Fitting an antibody to a mixed surface on RelE

The site on the bacterial addiction module toxin RelE poses a problem of mixed chemistry. Its strands expose aliphatic side chains, which favor being covered, while acidic and basic groups lie close by and resist burial unless they find a partner. An antibody Fv has to accommodate both.

The target sequence: MYRIEYGKQAIKALRKMPKNMRHRIMEKVNTLASAPFYAANVKKLSGSENVYRLRVADWRIVYIVEDDRLLISIVKIDARGGVYK

The starting design: VH: EVQLQESGPSLVKPSQTLSLTCSVTGDSITSRYWSWIRKFPGNKLEYMGYINRSGGTIYHPSLKSRISITRDTSKNQHYLQLSSVTTEDTATYYCANRYGEYWGEGTLVTVSA VL: DIVLTQSPATLSVTPGDSVSLSCRASQSVSYRLHWYQQKSHESPRLLIKYILIQMSGIPSRFSGSGSGTDFTLSINSVETEDFGMYFCQQISRTNSTFGGGTKLEIK

Here is the predicted structure of the unmutated complex.
Amino acid sequence: MYRIEYGKQAIKALRKMPKNMRHRIMEKVNTLASAPFYAANVKKLSGSENVYRLRVADWRIVYIVEDDRLLISIVKIDARGGVYK
Amino acid sequence: EVQLQESGPSLVKPSQTLSLTCSVTGDSITSRYWSWIRKFPGNKLEYMGYINRSGGTIYHPSLKSRISITRDTSKNQHYLQLSSVTTEDTATYYCANRYGEYWGEGTLVTVSA
Amino acid sequence: DIVLTQSPATLSVTPGDSVSLSCRASQSVSYRLHWYQQKSHESPRLLIKYILIQMSGIPSRFSGSGSGTDFTLSINSVETEDFGMYFCQQISRTNSTFGGGTKLEIK
């Protein structure tokens, strides 16, 4: 069972988005704790060893799996198309 | 709390093998990846290599022919051996976990005739 | 080897100033870029991991940013305890390198 931590940028993004989308993203992120690699909306980023992307609607969640610590770190949450860049 | 402490000789002669011990408390050495890093005079840091949870090792390419990282799980220690040292190997040596959350205090090793 | 170039080599400031420290990589490091502080006679201290994630216990005035090959450590309103060396690090399964460091010193 992996622990989940949210980085500062990710928390800021969650606070700015609509409440229903925030709940949906956090629910999907929580499912990663037991299965971080195999969800249909998850892709390992090209050229990386442990960096993954979860897609929820128009949102992309970049996360790191640190297997030696059983930790998932949510690094960045962005809307597709760069509205929040 | 995880704590690390380096130990070993502070003076080594050229052509000898530098041998250091990292003693770990507060966690089992089989539960993490452990690394060695050194800091040269002039504040340059070099990542030397690491040992993974199963005992496999990865070394910096410039050191591959001279470096060995090993462990003794019953003593909760991991070790650095660096063979054929020269004065250019004079540095402060640190042990750390691979991702840099925990560091030893460091030990200065001088290579001198 | 991935080369990390830190600039400036030395940054002289007055407490209260806000500063940015640069780390440039010779090729993309994905998100695997970390920042350390090392004060005199101390071991390195991890400040920021994976570009953006502040470590527990690190003051909120420290933040990381950047992408691709250009990365920044920002310190809002420098305090006297912040003076020292700052290093960036890239790390992968088979390779890790550090930048040459930036010395943050009192003007």
């Amino acid at each position: 069972m992996y622990r989940i931590e949210y980085g500062k940028q990710a928390i800021k993004a969650l606070r700015k988005m609509p409440k229903n989308m925030r709940h949906r993203i956090m629910e999907k992120v929580n499912t990663l704790a037991s299965a971080p690699f195999y969800a249909a909306n998850v892709k390992k980023l090209s050229g990386s060893e442990n960096v993954y992307r979860l897609r929820v609607a128009d949102w992309r969640i970049v996360y790191i799996v640190e297997d030696d610590r059983l930790l998932i770190s949510i690094v960045k949450i962005d809307a597709r198309g760069g509205v929040y860049k | 709390e995880v704590q690390l402490q380096e130990s070993g000789p502070s003076l080594v002669k050229p052509s000898q093998t530098l041998s250091l011990t990292c003693s770990v408390t507060g966690d089992s050495i089989t539960s993490r990846y452990w690394s060695w890093i050194r800091k040269f005079p002039g504040n340059k840091l070099e990542y030397m290599g690491y040992i993974n949870r199963s005992g496999g090792t990865i070394y910096h390419p410039s050191l591959k022919s001279r470096i060995s990282i090993t462990r003794d799980t019953s003593k909760n220690q991991h070790y650095l051996q660096l063979s054929s040292v020269t004065t250019e190997d004079t540095a402060t040596y640190y042990c750390a976990n691979r991702y840099g959350e925990y560091w030893g205090e460091g030990t200065l090793v001088t290579v001198s005739a | 080897d991935i080369v990390l170039t830190q600039s400036p080599a030395t940054l002289s400031v007055t407490p209260g100033d806000s500063v940015s420290l640069s780390c440039r990589a010779s090729q993309s490091v994905s998100y695997r870029l970390h920042w350390y502080q090392q004060k005199s006679h101390e071991s390195p201290r991890l400040l920021i991991k994976y570009i953006l994630i502040q470590m527990s216990g690190i003051p909120s005035r420290f933040s990381g940013s950047g992408s691709g090959t250009d990365f920044t450590l920002s310190i809002n309103s420098v305090e006297t305890e912040d003076f020292g060396m700052y290093f960036c690090q890239q790390i992968s399964r088979t390779n890790s390198t550090f930048g040459g460091g930036t010395k943050l010193e009192i003007k």

Every structure and binding outcome here is a computed prediction, and none is measured in an assay. Residues marked HC or LC belong to the antibody's heavy or light chain, and unmarked residues belong to the target. Numbering runs sequentially along each chain rather than by an antibody scheme. Each mutant is made from the best design so far and compared with it.

1. We begin with HC Y33->F + LC Y31->A, and predicted binding worsens greatly. In the starting design, HC Y33 in CDR-H1 rests against D68, while LC Y31 in CDR-L1 covers the aliphatic side chains of L45, V62 and V75. The mutant loses a hydroxyl at one site and a whole ring at the other, and it has no reliable bound pose. Either loss could be responsible.

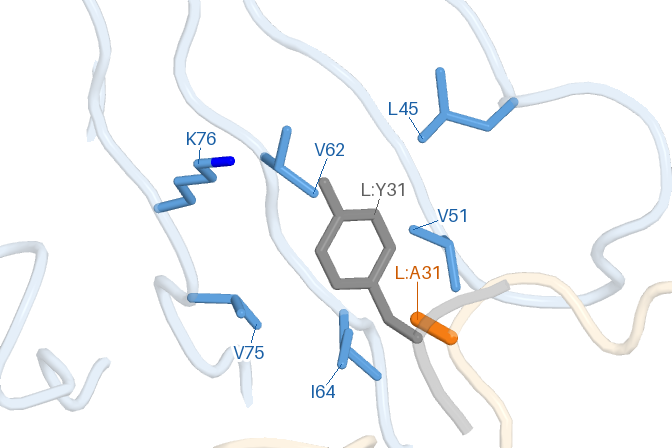
LC Y31->A is shown near target L45, V62 and V75, with the old side chain gray, the new one orange and target residues blue. Throughout, dashed lines are the polar contacts of just the one model drawn; a bond that most other predictions lack is treated as absent in the text.

2. Think of LC R93->T as a large downgrade to predicted binding. This CDR-L3 arginine makes a hydrogen bond to E49 through its backbone, which threonine could in principle keep. Yet the mutant cannot be placed on the target with confidence. The contact does not explain this, though losing a positive charge near a glutamate may contribute.

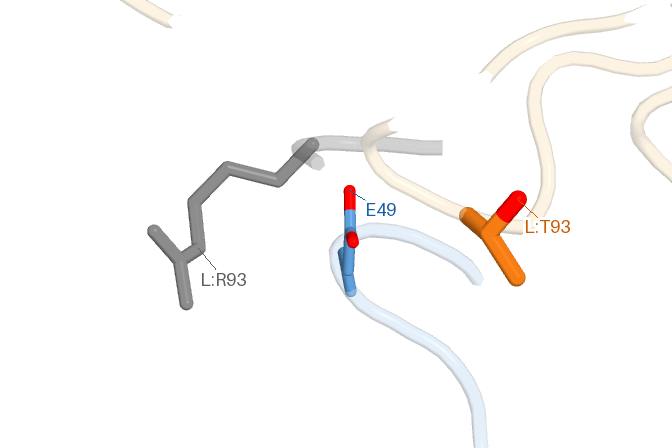
LC R93->T is laid onto the earlier design's pose beside target E49.

3. For LC Y31->V, the predicted verdict is strongly detrimental. No dependable pose emerges, and this time the mutation stands alone. Valine is hydrophobic like L45, V62 and V75, but it is short and branched. Matching their chemistry is apparently insufficient without the reach and flat face of the tyrosine ring.

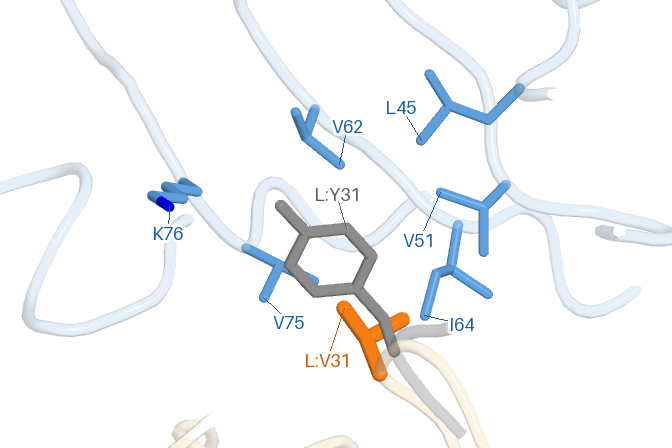
LC Y31->V is shown with target L45, V51, V62 and V75.

4. Against the target, the HC E101->D form is predicted to perform far worse than the best design so far. The CDR-H3 glutamate lies against R69 and forms a salt bridge with it. Aspartate keeps the charge but is one methylene shorter, and the bound arrangement becomes uncertain. A plausible reading is that the carboxylate needs the extra length to meet R69.

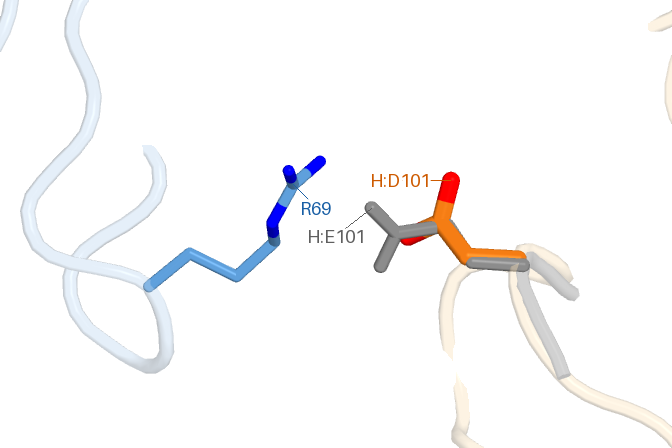
HC E101->D is laid onto the earlier design's pose beside target R69.

5. Next comes LC R32->P + LC Y50->M, and modelled binding falls sharply. LC R32 in CDR-L1 only grazes the stretch from G47 to V51, while LC Y50 in CDR-L2 sits on I64 and E66. The mutant gives no trustworthy pose. Proline may distort its loop, and flexible methionine may be a poor substitute for a ring, but the effects cannot be separated.

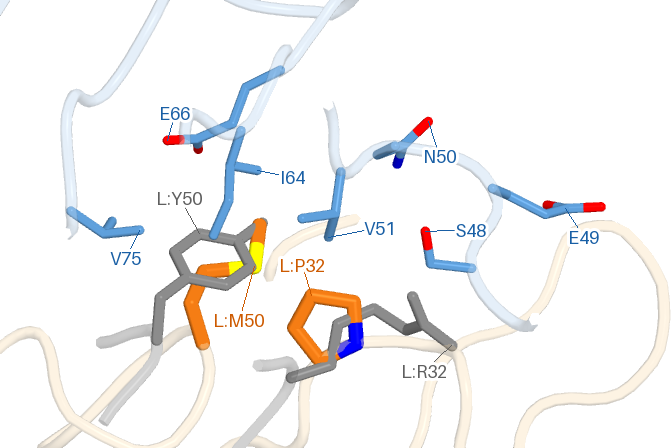
LC R32->P + LC Y50->M is shown with target S48, E49, V51, I64 and E66.

6. HC Y99->W + LC Y31->W amounts to a downgrade in predicted binding. In CDR-H3, HC W99 keeps the tyrosine's contact with D68 and adds a hydrogen bond to it. LC W31 retains V62 and V75, leaves L45, and reaches V51 and K76. These contacts do not account for the decline, although either larger ring may fit awkwardly. The starting design remains the best design so far.

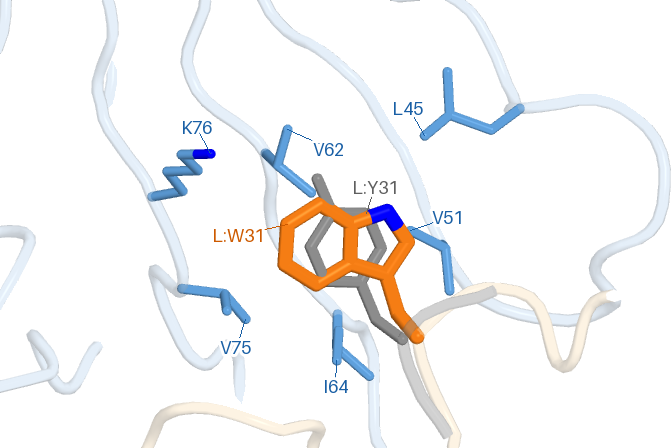
LC Y31->W is shown with target L45, V51, V62, V75 and K76.

7. For HC R32->L + HC Y33->S, the predicted verdict is beneficial. HC R32 holds a positive charge close to R69, whereas leucine packs against that arginine without repelling it. Next door, HC S33 replaces the ring's contact with D68 by a hydrogen bond. Relief of repulsion and a new polar partner are both plausible causes. Both mutations are carried forward.

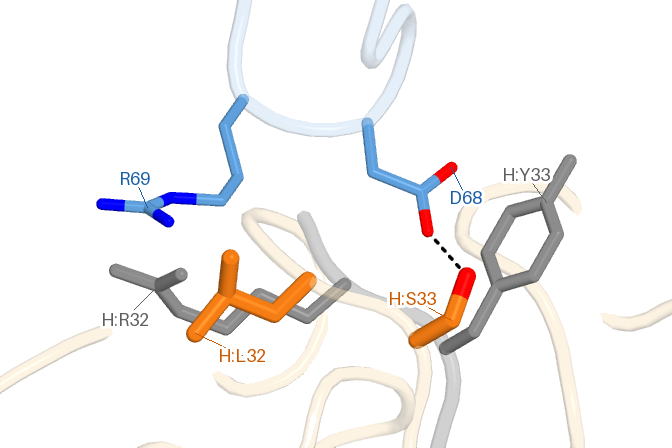
HC R32->L + HC Y33->S is shown with target D68 and R69.

8. The HC T30->K + LC I53->S form is predicted to outperform the best design so far. HC position 30 has no consistent target contact before or after. In CDR-L2, LC I53 rests on G7, S73 and V75, while serine only brushes G7, I74 and V75. The neighboring LC Q54 now touches K8 and hydrogen-bonds to it. The smaller side chain may let the loop settle differently, but neither mutation is tested alone. Both are kept.

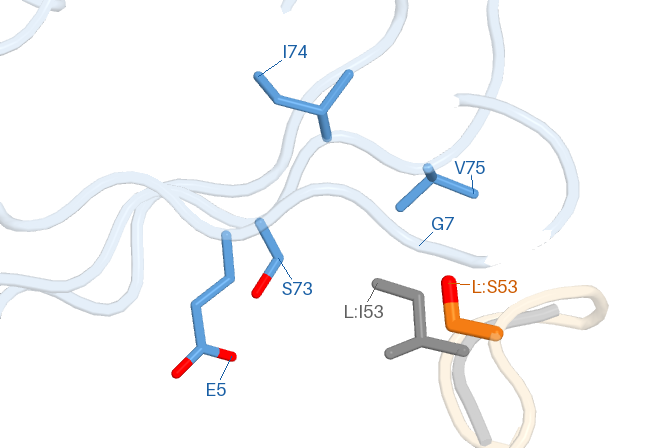
LC I53->S is shown with target G7, S73, I74 and V75.

9. With HC L32->I + HC Y99->H, predicted binding holds. Isoleucine lies against R69 as leucine does. HC Y99 by now touches E66 and D68 and hydrogen-bonds to D68, and histidine keeps only the E66 contact. LC R32 also loses its contact with V51. These losses appear tolerable in this combination, but with no gain the mutant is set aside.

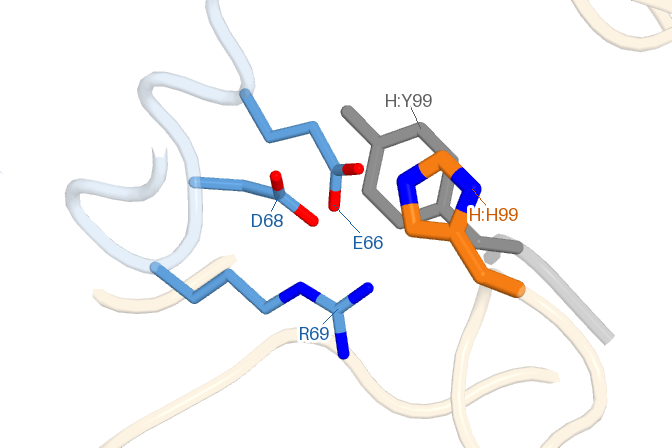
HC Y99->H is shown with target E66, D68 and R69.

10. Think of HC I58->T as a downgrade to predicted binding. Neither residue at this CDR-H2 position makes a lasting contact with the target, so the interface offers no explanation. An indirect effect on the antibody's own packing is possible.

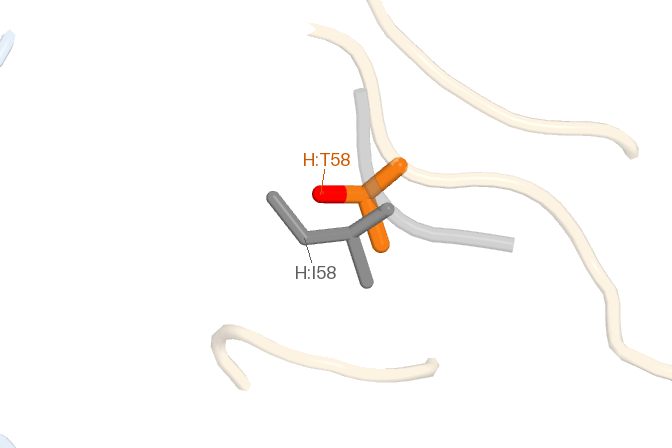
HC I58->T is shown, with no target residue close enough to be drawn.

11. For LC R32->L, the predicted verdict is strongly beneficial. The arginine touches V51, and leucine touches both V51 and I64. Elsewhere, HC Y99 gains contact with R69 and LC Y31 gives up L45. The mutation stands alone, so it earns the credit. The likely reason is that leucine covers two aliphatic side chains without bringing a charge against them. This mutant becomes the best design so far.

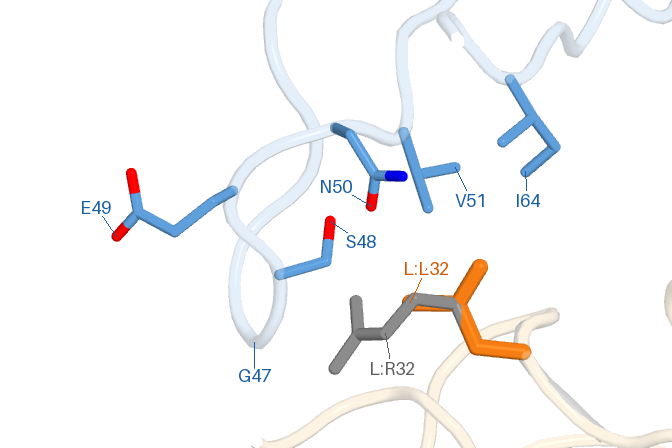
LC R32->L is shown with target V51, I64 and the loop from G47 to N50.

12. The HC L32->Q form is predicted to perform on a par with the best design so far. Glutamine lies against R69 just as leucine and isoleucine do. Since polar and nonpolar residues both serve, what matters here is probably the absence of a positive charge. Leucine stays.

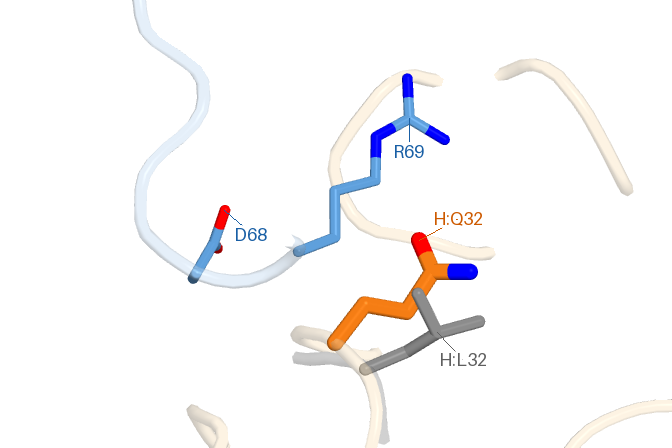
HC L32->Q is shown with target D68 and R69.

13. Now take HC S33->G + LC Y50->F, for which predicted binding worsens. Glycine loses the serine's hydrogen bond to D68 and hardly reaches that residue. Phenylalanine keeps the tyrosine's packing on I64, E66, S73 and V75 but cannot hydrogen-bond to E66. The bond from HC Y99 to D68 disappears too. Together, these changes suggest a cost to leaving the carboxylates short of donors, without showing which mutation matters more.

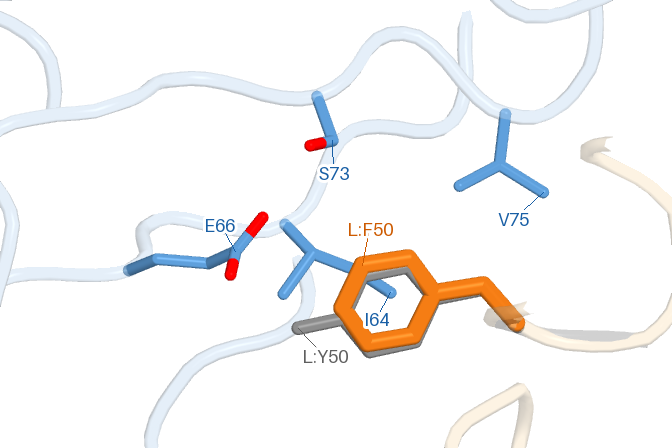
LC Y50->F is shown with target I64, E66, S73 and V75.

14. HC S33->Y + HC R53->K is a neutral change for predicted binding. The restored tyrosine rests on D68 in place of the serine's hydrogen bond. In CDR-H2, HC R53 touches D68 and bonds to its backbone, whereas lysine finds no steady partner. Neither hydrogen bond seems essential, which hints that the gain in mutant 7 owes more to removing HC R32. The pair is not adopted.

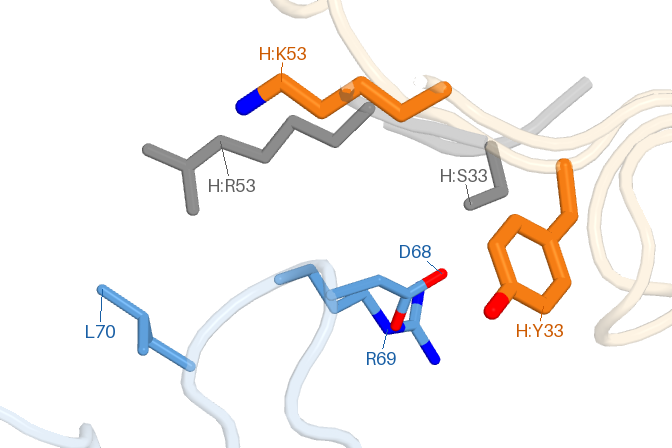
HC S33->Y + HC R53->K is shown with target D68, R69 and L70.

15. For LC S30->L + LC Q54->E, the predicted verdict is detrimental. Leucine turns the serine's glancing contact with G47 and S48 into closer packing. Glutamate still touches K8 but loses the glutamine's hydrogen bond, and no salt bridge replaces it. An opposite charge nearby does not guarantee a pairing. Either that lost bond or the added bulk against the target loop could explain the decline.

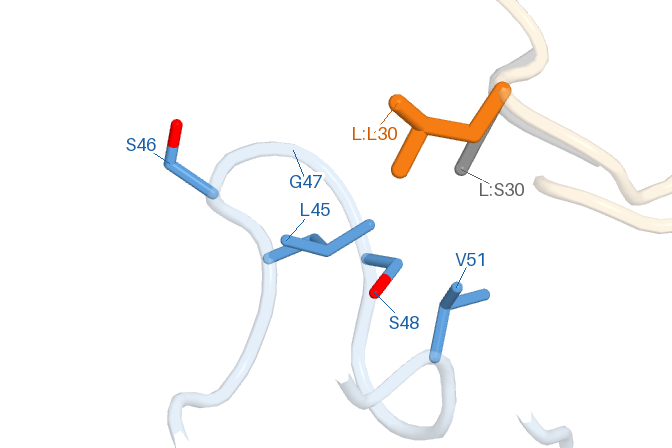
LC S30->L is shown with target G47, S48 and V51.

16. Against the target, the LC Y31->Q form is expected to perform far worse than the best design so far. The tyrosine now packs on V62. Glutamine touches V51, V62 and I64, while LC L52 loses V75. Touching more residues probably helps little when it puts a polar amide among aliphatic groups. With the alanine, valine and tryptophan mutants, this points to a preference for a ring of tyrosine's size.

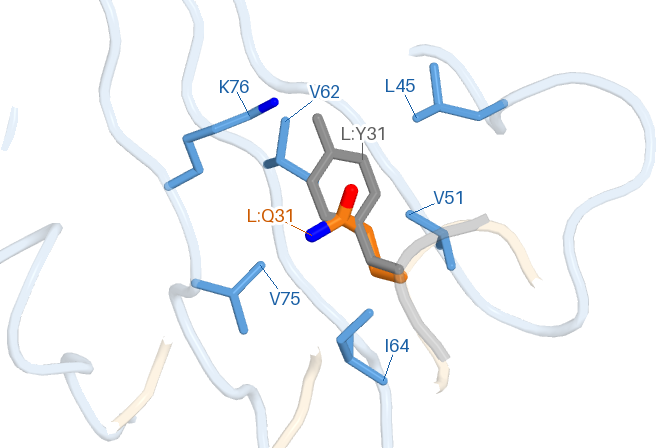
LC Y31->Q is shown with target V51, V62, I64 and V75.

17. With HC Y99->R, predicted binding worsens greatly. The tyrosine spans E66, D68 and R69 and hydrogen-bonds to D68. Arginine forms a salt bridge with E66 but leaves the other two, and HC R98 loses its salt bridge with D68. Histidine's earlier loss of D68 contact is tolerated, so the trouble may lie in adding a long cation next to HC R98 and near R69.

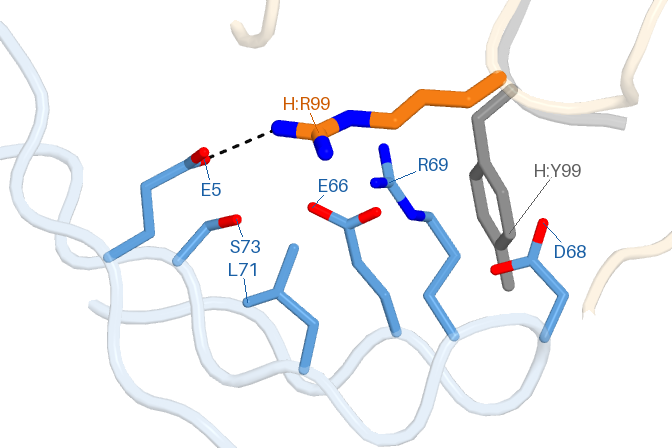
HC Y99->R is shown with target E66, D68 and R69.

The best design overall is mutant 11, which carries HC T30->K + HC R32->L + HC Y33->S + LC R32->L + LC I53->S. It is predicted to bind far better than the start, with a confidently modelled interface.

Its sequence: VH: EVQLQESGPSLVKPSQTLSLTCSVTGDSIKSLSWSWIRKFPGNKLEYMGYINRSGGTIYHPSLKSRISITRDTSKNQHYLQLSSVTTEDTATYYCANRYGEYWGEGTLVTVSA VL: DIVLTQSPATLSVTPGDSVSLSCRASQSVSYLLHWYQQKSHESPRLLIKYILSQMSGIPSRFSGSGSGTDFTLSINSVETEDFGMYFCQQISRTNSTFGGGTKLEIK

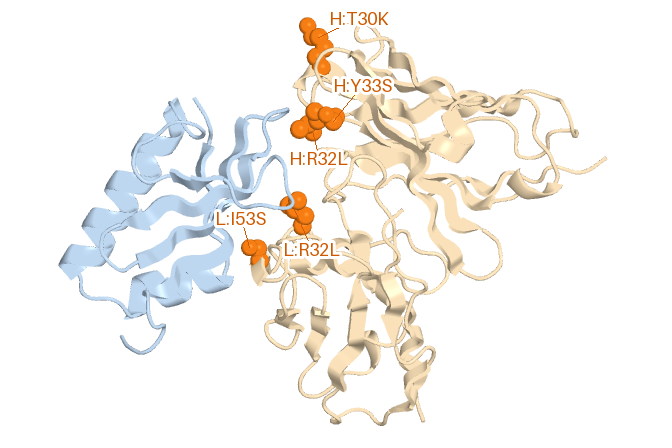
The whole final complex is shown with the target pale blue, the binder pale orange and side chains that differ from the start as orange spheres.

What does this target want? On the strands, the predictions favor hydrophobic cover of the right shape: leucine at LC 32 over V51 and I64, and tyrosine at LC 31 over V62. LC Y50 covers I64, S73 and V75 while hydrogen-bonding to E66, although it is only ever changed alongside another residue. LC L52 adds packing on V75 and K76. At the edge, the favored design has a small LC S53 and a neutral LC Q54 bonded to K8.

Around the charged loop, the predictions favor a full-length glutamate at HC 101 for R69, an uncharged residue at HC 32, and a modest ring at HC 99. HC R98 pairs with D68, while HC 33 and HC 53 appear more forgiving. The predictions also favor keeping LC R93 and HC I58, for reasons the contacts leave unclear. They argue against positive charge beside R69, charged or polar groups on the aliphatic patch, and resizing the ring at LC 31.